# Fitting a nanobody to a RelE/ParE family toxin

A helical surface that mixes greasy side chains with lysines makes conflicting demands on a binder. Nonpolar groups gain from being covered, while charged groups need water or a polar partner. Our target, a RelE/ParE family toxin from a type II toxin-antitoxin system, presents such a surface to a 118-residue nanobody.

Target sequence: MTCGIIFSDRALKQLKKTGKNVQKRIISTLERIKIRPHAHVTKLVGDPGYRLQVGDYRVILDIDEGDLVILVIKTGHRKKIYK

Starting nanobody: QVKLEESGGGLVQAGGSLRLSCAASGSTSSIFSLGWFRQAPGKEREFVADITIQIGIIYYADSVKGRFTIYRDNYKNTVYLQMNSLKPEDTAVYYCNAEGYDTDDQYWGQGTQVTVSS

This is the structural model for those sequences.
């Protein structure tokens, strides 16, 4: 069974604002983990869904019948926040 | 390895239209984006348009926005460049380009000539 990756309209717009190197890293990471996503994602506290960290970016997603449904892609840029 | 085969170039009068095609074959799962660059005689090669293969994010050079449309055939790893409202300054050799997920993976077609006459 092949796992799919589905991007919401919001996630696509957020991804387009990133640079191509960030896009490549996020997409390739999702392709790598889709076979065993639960080994790589963190369950959200207080909300349904999961979080995946890719470099300085947080990817908010659901796992629906084997498919990764990408809901939000946002920066969690800790260097800017703390230094 | 990725091979790129271009077609659709030719001679067209100003205001006309032309559609270029680029078919990718080989290790196509390694391709991040397919797109087009062009080079006029005596000028540097310049970006025209590209599309990310997996999710369809599209970019255009400012000089072609509103006139050119890039799109992908999901079944054949083929991209098309629909060129409308062509101008003599669009005259160039158009090259298909594949950019891989690895930073150094760049692939180029042999080019197809587009000539726009007055």
């Amino acid at each position: 069974m092949t796992c799919g990756i589905i991007f919401s309209d919001r996630a696509l717009k957020q991804l387009k604002k990133t640079g191509k190197n960030v896009q490549k890293r996020i997409i390739s990471t999702l392709e790598r983990i889709k076979i065993r996503p639960h080994a790589h994602v963190t369950k959200l506290v207080g909300d349904p869904g999961y979080r995946l960290q890719v470099g300085d970016y947080r990817v908010i997603l659901d796992i629906d019948e084997g498919d990764l449904v990408i809901l939000v892609i946002k920066t969690g840029h800790r260097k800017k926040i703390y230094k | 390895q990725v091979k790129l085969e271009e077609s659709g170039g030719g001679l067209v009068q100003a205001g006309g239209s032309l559609r270029l095609s680029c078919a990718a074959s080989g290790s196509t799962s390694s391709i991040f984006s397919l797109g087009w660059f062009r080079q006029a005689p005596g000028k540097e090669r310049e970006f025209v348009a590209d599309i990310t293969i997996q999710i369809g994010i599209i970019y255009y050079a400012d000089s072609v926005k509103g006139r050119f449309t890039i799109y992908r055939d999901n079944y054949k790893n083929t991209v098309y460049l629909q060129m409308n409202s062509l101008k003599p300054e669009d005259t160039a050799v158009y090259y298909c380009n594949a950019e891989g997920y690895d930073t150094d993976d760049q692939y180029w077609g042999q080019g197809t000539q587009v000539t726009v006459s007055s």

All structures here, and all verdicts on binding, are computed rather than measured. Numbering is sequential along each chain, not an antibody scheme.

In the starting model, the binder's CDR2 loop covers target F7, L12, L15 and I27, while CDR1 and CDR3 meet the helix carrying target K24. Binder D50 and E99 form salt bridges with target K20 and K24, respectively. Each round begins from the best design so far.

## Round 1: I58T

Binder I58, in CDR2, hydrogen-bonds to target K16 through its backbone. The predicted binding outlook for I58T is neutral, so isoleucine stays. Threonine keeps the same bond, which probably depends little on the side chain.

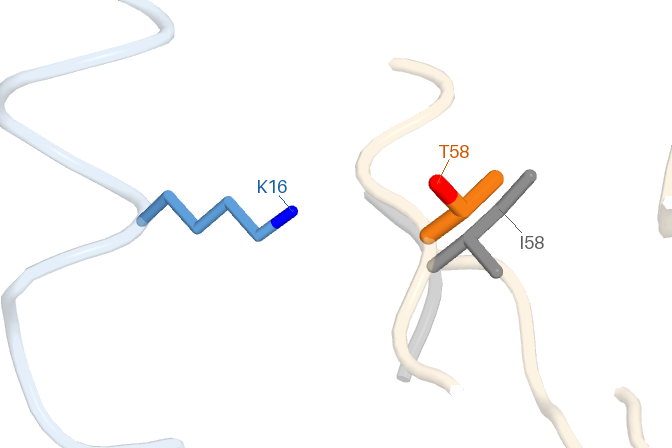
I58T beside target K16, with the old side chain gray, the new one orange and the target blue. These views use one predicted model apiece and draw its polar contacts as dashes; some don't hold up in repeat predictions, and the text doesn't count them.

## Round 2: Y101N

Binder Y101, in CDR3, rests against target K24 and I27. With Y101N, predicted affinity falls sharply, and the substitution is dropped. No reliable bound structure emerges, but small, polar asparagine probably cannot replace the ring's nonpolar surface.

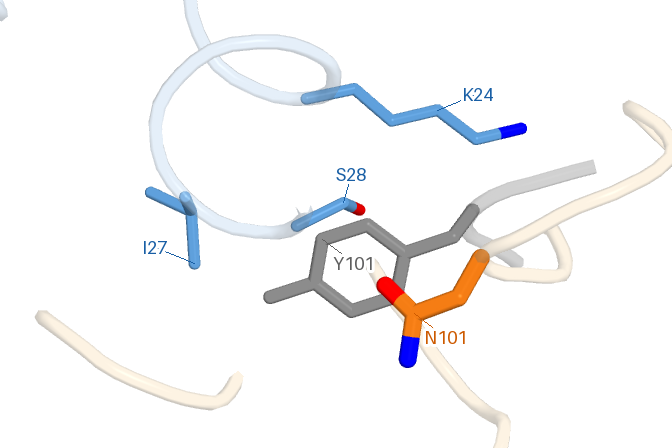
Y101N with target K24, I27 and S28.

## Round 3: F32A

Binder F32, in CDR1, lies across target K20, Q23 and K24. Next to the best design so far, the F32A variant is predicted to bind far worse. Its placement is uncertain. Lysines have long hydrocarbon stems that a ring can cover, and alanine is probably too short to reach them.

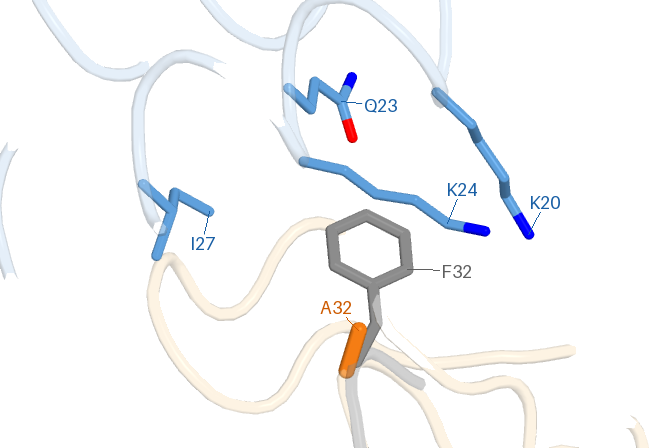
F32A laid onto the earlier design's pose, with target K20, Q23, K24 and I27.

## Round 4: F32H

Histidine now replaces the same phenylalanine over target K20, Q23 and K24. With F32H, the models suggest, the binder may well bind much less avidly. They yield no dependable complex. A smaller, more polar ring seems a poor match for the lysine stems, and F32 stays.

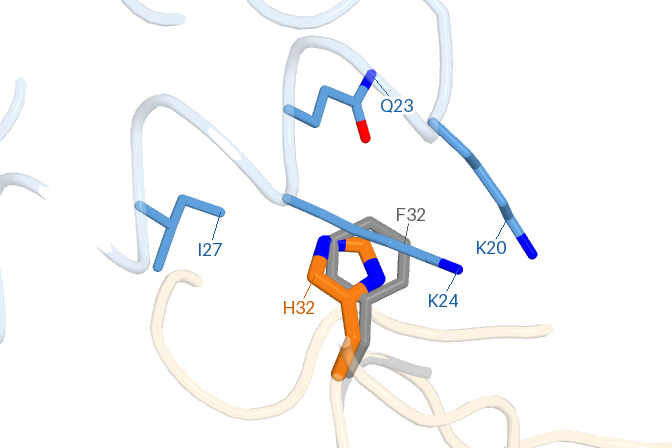
F32H with target K20, Q23, K24 and I27.

## Round 5: I57V

Binder I57, in CDR2, touches target L15 and K16. If I57V is tested, it is expected to come out behind the best design so far. Valine is a carbon shorter and may lose reach, though the modelled geometry is too uncertain to confirm this.

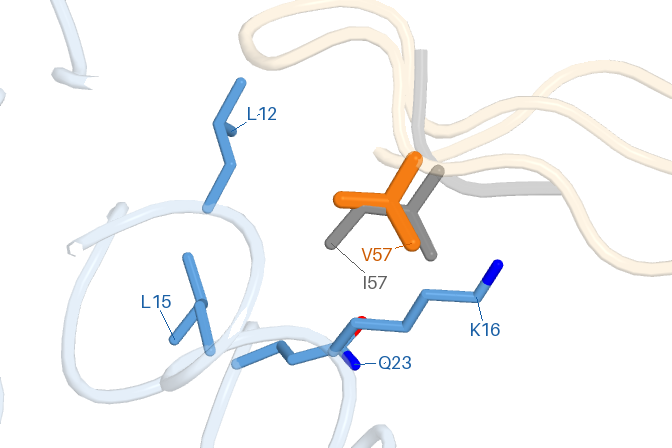
I57V with target L12, L15, K16 and Q23.

## Round 6: I55L

Binder I55, in CDR2, sits on the nonpolar patch of target F7, L12, L15 and I27. The computed outcome of I55L is a gain in binding, and it is carried forward.

Leucine keeps those contacts and adds target Q23. Binder F32 now reaches target I27, while binder Y59 loses its hydrogen bond to the backbone of target K16. Moving the side chain's branch away from the backbone may let the loop settle more comfortably.

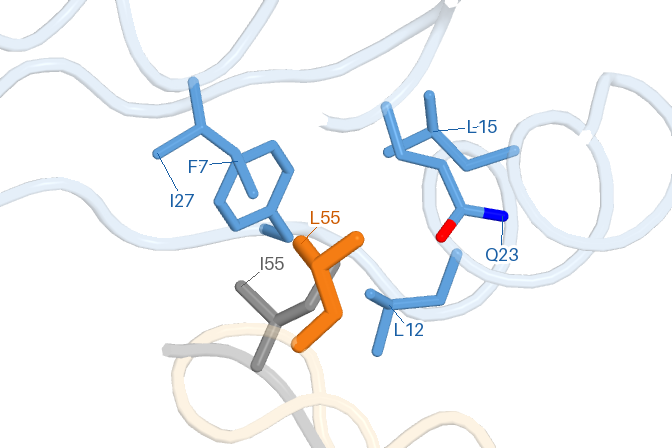
I55L with target F7, L12, L15, Q23 and I27.

## Round 7: F32Y/L55Y

Binder F32 spans target K20, Q23, K24 and I27, and binder L55 covers the nonpolar patch. For F32Y/L55Y, the predicted outlook is negative, so neither tyrosine is kept. The variant cannot be placed reliably. Added bulk or a buried hydroxyl could be responsible, at either position.

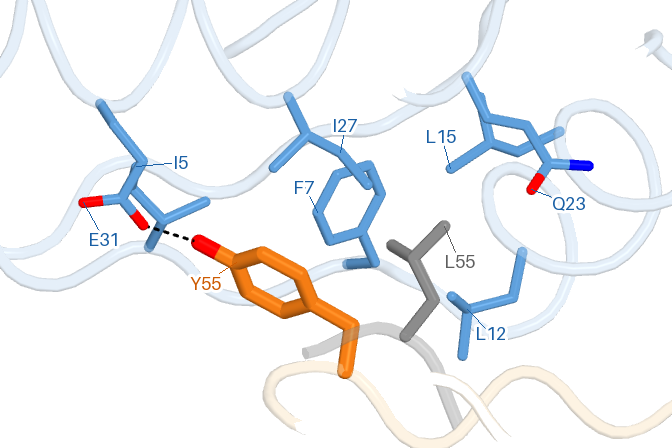
L55Y with target I5, F7, L12, L15, Q23, I27 and E31.

## Round 8: G100L

Binder G100, in CDR3, makes a backbone hydrogen bond to target K24. With G100L, computed affinity falls, and glycine stays. The bond survives, binder Y59 regains its bond to target K16, and binder E99 adds a salt bridge with target K20. These contacts do not explain the loss.

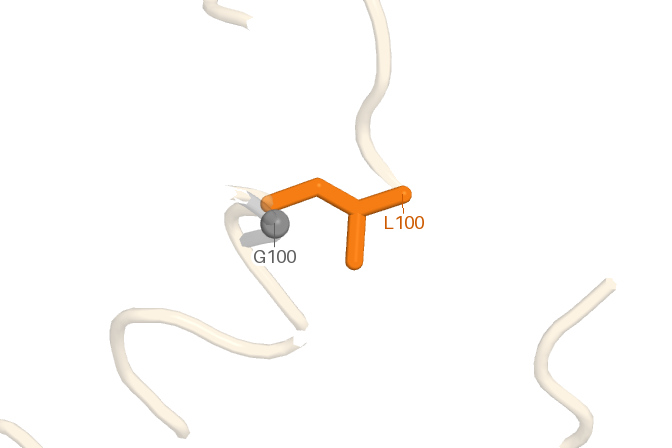
G100L, with no target residue close enough to draw.

## Round 9: Y101E

Y101E puts an acid where the binder's tyrosine meets target K24 and I27. Compared with the best design so far, this variant is predicted to bind far worse, and no clear pose results. As with asparagine, lost nonpolar surface is the likely cause, and a charge opposite to lysine's apparently cannot compensate.

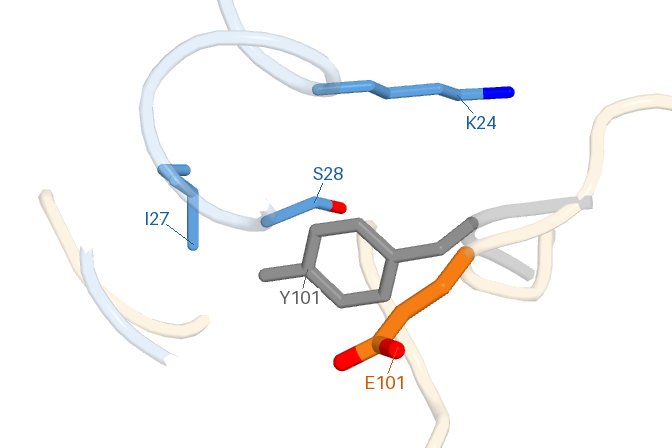
Y101E laid onto the earlier design's pose, with target K24, I27 and S28.

## Round 10: T28V

Binder T28, in CDR1, has no lasting contact with the target. With T28V, the binder is expected to bind much as before, so threonine remains. Valine also stays clear of the target, which probably explains the indifference.

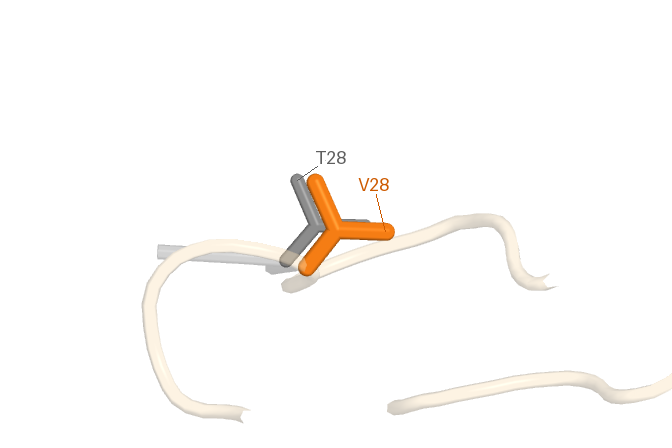
T28V, with no target residue near enough to show.

## Round 11: Y101L/D102F

In CDR3, binder Y101 leans on target K24 and I27, while its neighbour D102 has no regular partner. If Y101L/D102F is tested, it is predicted to come out ahead of the best design so far. Both substitutions are carried forward.

The leucine touches target I27, S28 and E31, and the phenylalanine covers target S28, E31 and R32. Target K24 gains a backbone hydrogen bond from binder T103 and a salt bridge with binder D104. In exchange, binder F32 leaves target I27, binder I57 leaves target L15, and binder Q54 loses its hydrogen bond to target E31. Wider coverage of the helix plausibly outweighs these losses, but neither substitution can be credited alone.

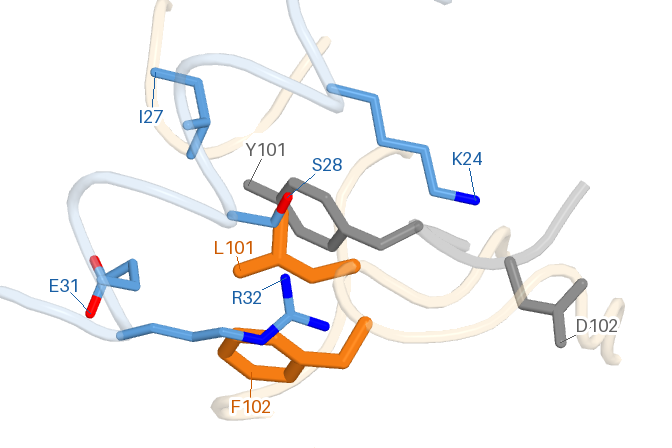
Y101L/D102F with target K24, I27, S28, E31 and R32.

## Round 12: L55A

Binder L55 contacts target F7, L12, L15, Q23 and I27. The predicted outcome of L55A is no real change in binding, and leucine stays. Alanine touches only target F7, but binder I57 returns to target L15, perhaps compensating. Leucine's earlier advantage may therefore owe more to removing isoleucine's shape than to filling space.

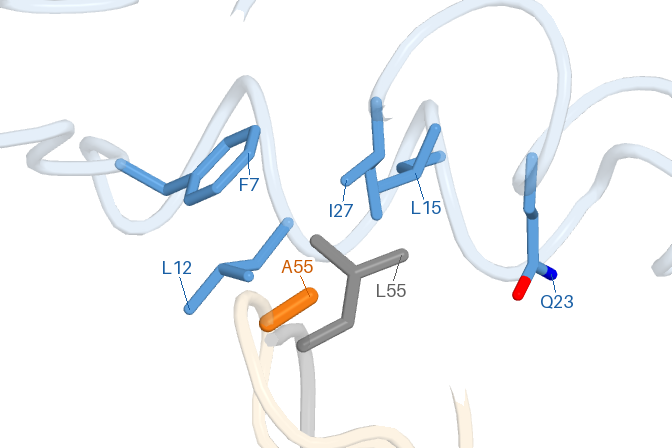
L55A with target F7, L12, L15, Q23 and I27.

## Round 13: L55R/T103N

Binder L55 occupies the nonpolar patch, and binder T103, in CDR3, bonds to target K24 through its backbone. The computed outlook for L55R/T103N is strongly negative, and the pair is discarded. No trustworthy arrangement appears. Burying arginine's charge is a plausible cause, although the asparagine may contribute.

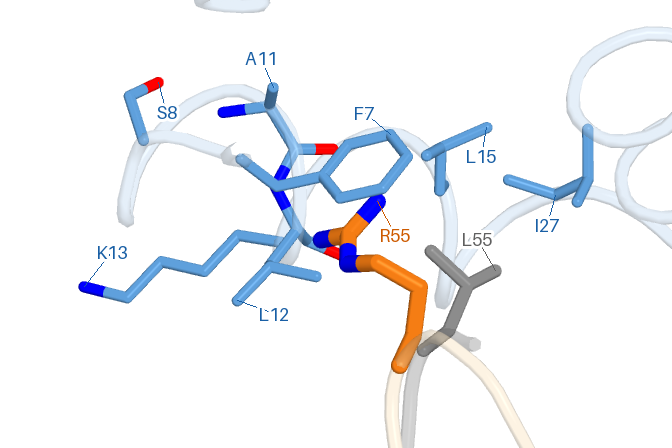
L55R laid onto the earlier design's pose, with target residues including F7, L12, L15 and I27.

## Round 14: Q54V

Binder Q54, in CDR2, lies against target I27. With Q54V, modelled affinity falls, so glutamine is retained. Valine keeps that contact and adds target F7, leaving the decline unexplained. More nonpolar contact does not guarantee a better prediction.

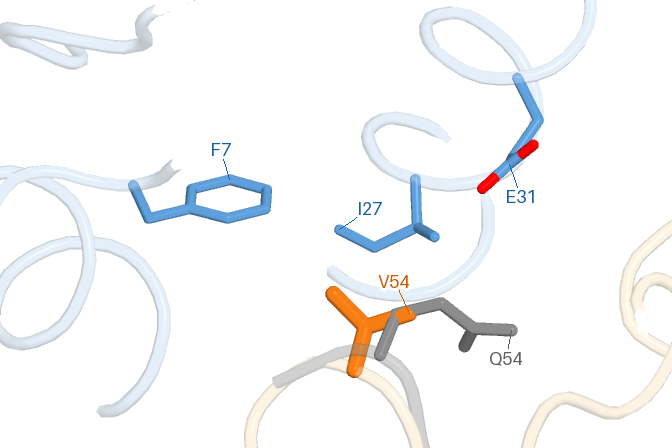
Q54V with target F7, I27 and E31.

## Round 15: T52V

Binder T52, in CDR2, only grazes target Q23. Next to the best design so far, the T52V variant is predicted to bind better, and it is adopted.

Valine brushes target K20, Q23 and I27, and binder F32 recovers its contact with target I27. Exchanging a hydroxyl for a methyl preserves shape while removing polarity, which may help neighbouring side chains pack.

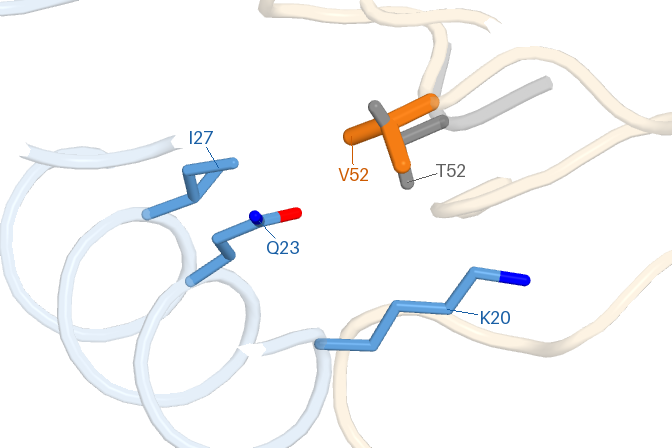
T52V with target K20, Q23 and I27.

## Round 16: Y59W

Binder Y59, in CDR2, rests on target K20 and hydrogen-bonds to target Q23. With Y59W, the prediction is that the binder may well bind less avidly, so tyrosine stays. Tryptophan still meets the lysine but loses the hydrogen bond, suggesting that tyrosine's hydroxyl matters.

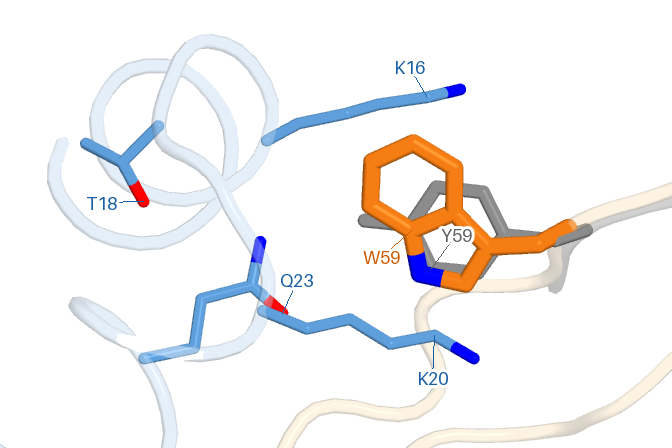
Y59W with target K16, T18, K20 and Q23.

## Round 17: D104P

Binder D104, in CDR3, forms a salt bridge with target K24. If tested, D104P is expected to come out level with the best design so far, and it is not adopted. Proline merely skims the lysine. The bridge may be dispensable because other CDR3 residues also hold that charge.

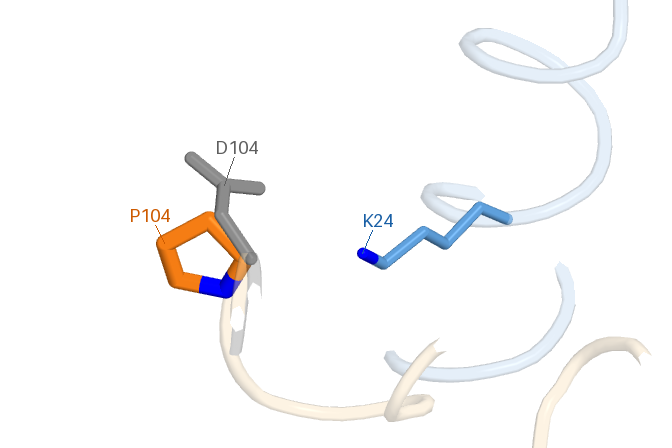
D104P with target K24.

## Round 18: I57W/Y59D

In CDR2, binder I57 touches target K16, while binder Y59 engages target K20 and Q23. The predicted outcome of I57W/Y59D is a loss of binding, and neither is kept.

Tryptophan spreads over target L12, L15, K16 and Q23, but binder L55 loses target L12 and L15. Aspartate hardly reaches target K20 and lacks the bond to target Q23, and binder F32 also loses target K20. Crowding by tryptophan, removal of tyrosine, or both could be responsible.

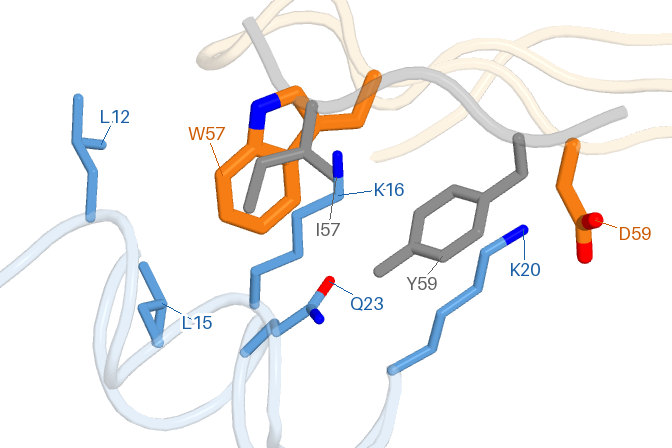
I57W/Y59D with target L12, L15, K16, K20 and Q23.

## The design with T52V/I55L/Y101L/D102F

The best design overall carries T52V/I55L/Y101L/D102F. It is predicted to bind far better than the starting nanobody, with moderate confidence in the modelled interface.

Final sequence: QVKLEESGGGLVQAGGSLRLSCAASGSTSSIFSLGWFRQAPGKEREFVADIVIQLGIIYYADSVKGRFTIYRDNYKNTVYLQMNSLKPEDTAVYYCNAEGLFTDDQYWGQGTQVTVSS

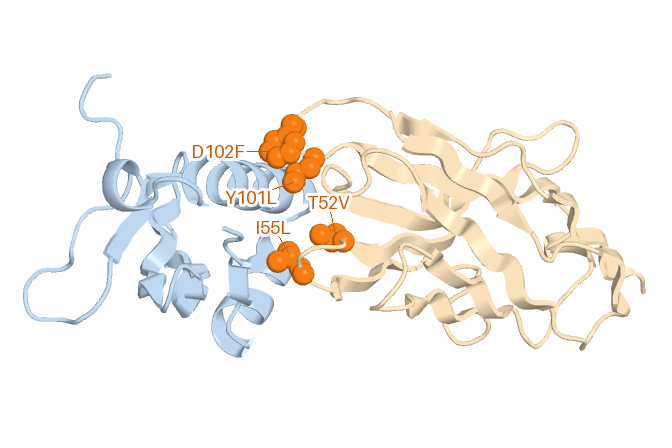
The final complex, with the target pale blue, the binder pale orange and the side chains changed by T52V/I55L/Y101L/D102F as orange spheres.

## What this target wants from a binder

The predictions favor nonpolar cover along the target helix from K20 to R32. On the binder, that means phenylalanine at 32, valine at the lightly touching position 52, and leucine with phenylalanine at 101 and 102. Over the patch around target F7, binder position 55 suits leucine and tolerates alanine, while nearby 57 prefers isoleucine to valine.

They also favor keeping the binder's polar partners: D50 for target K20, Y59 for target Q23, and E99 with the CDR3 backbone for target K24, although D50 and E99 were never varied. Binder Q54 and G100 fare better than the nonpolar replacements tried, whereas positions 28, 58 and 104 each tolerate a change.

The models disfavor alanine or histidine at binder position 32 and asparagine or glutamate at 101. Tyrosine or arginine at 55 also looks risky, though that evidence comes only from paired substitutions.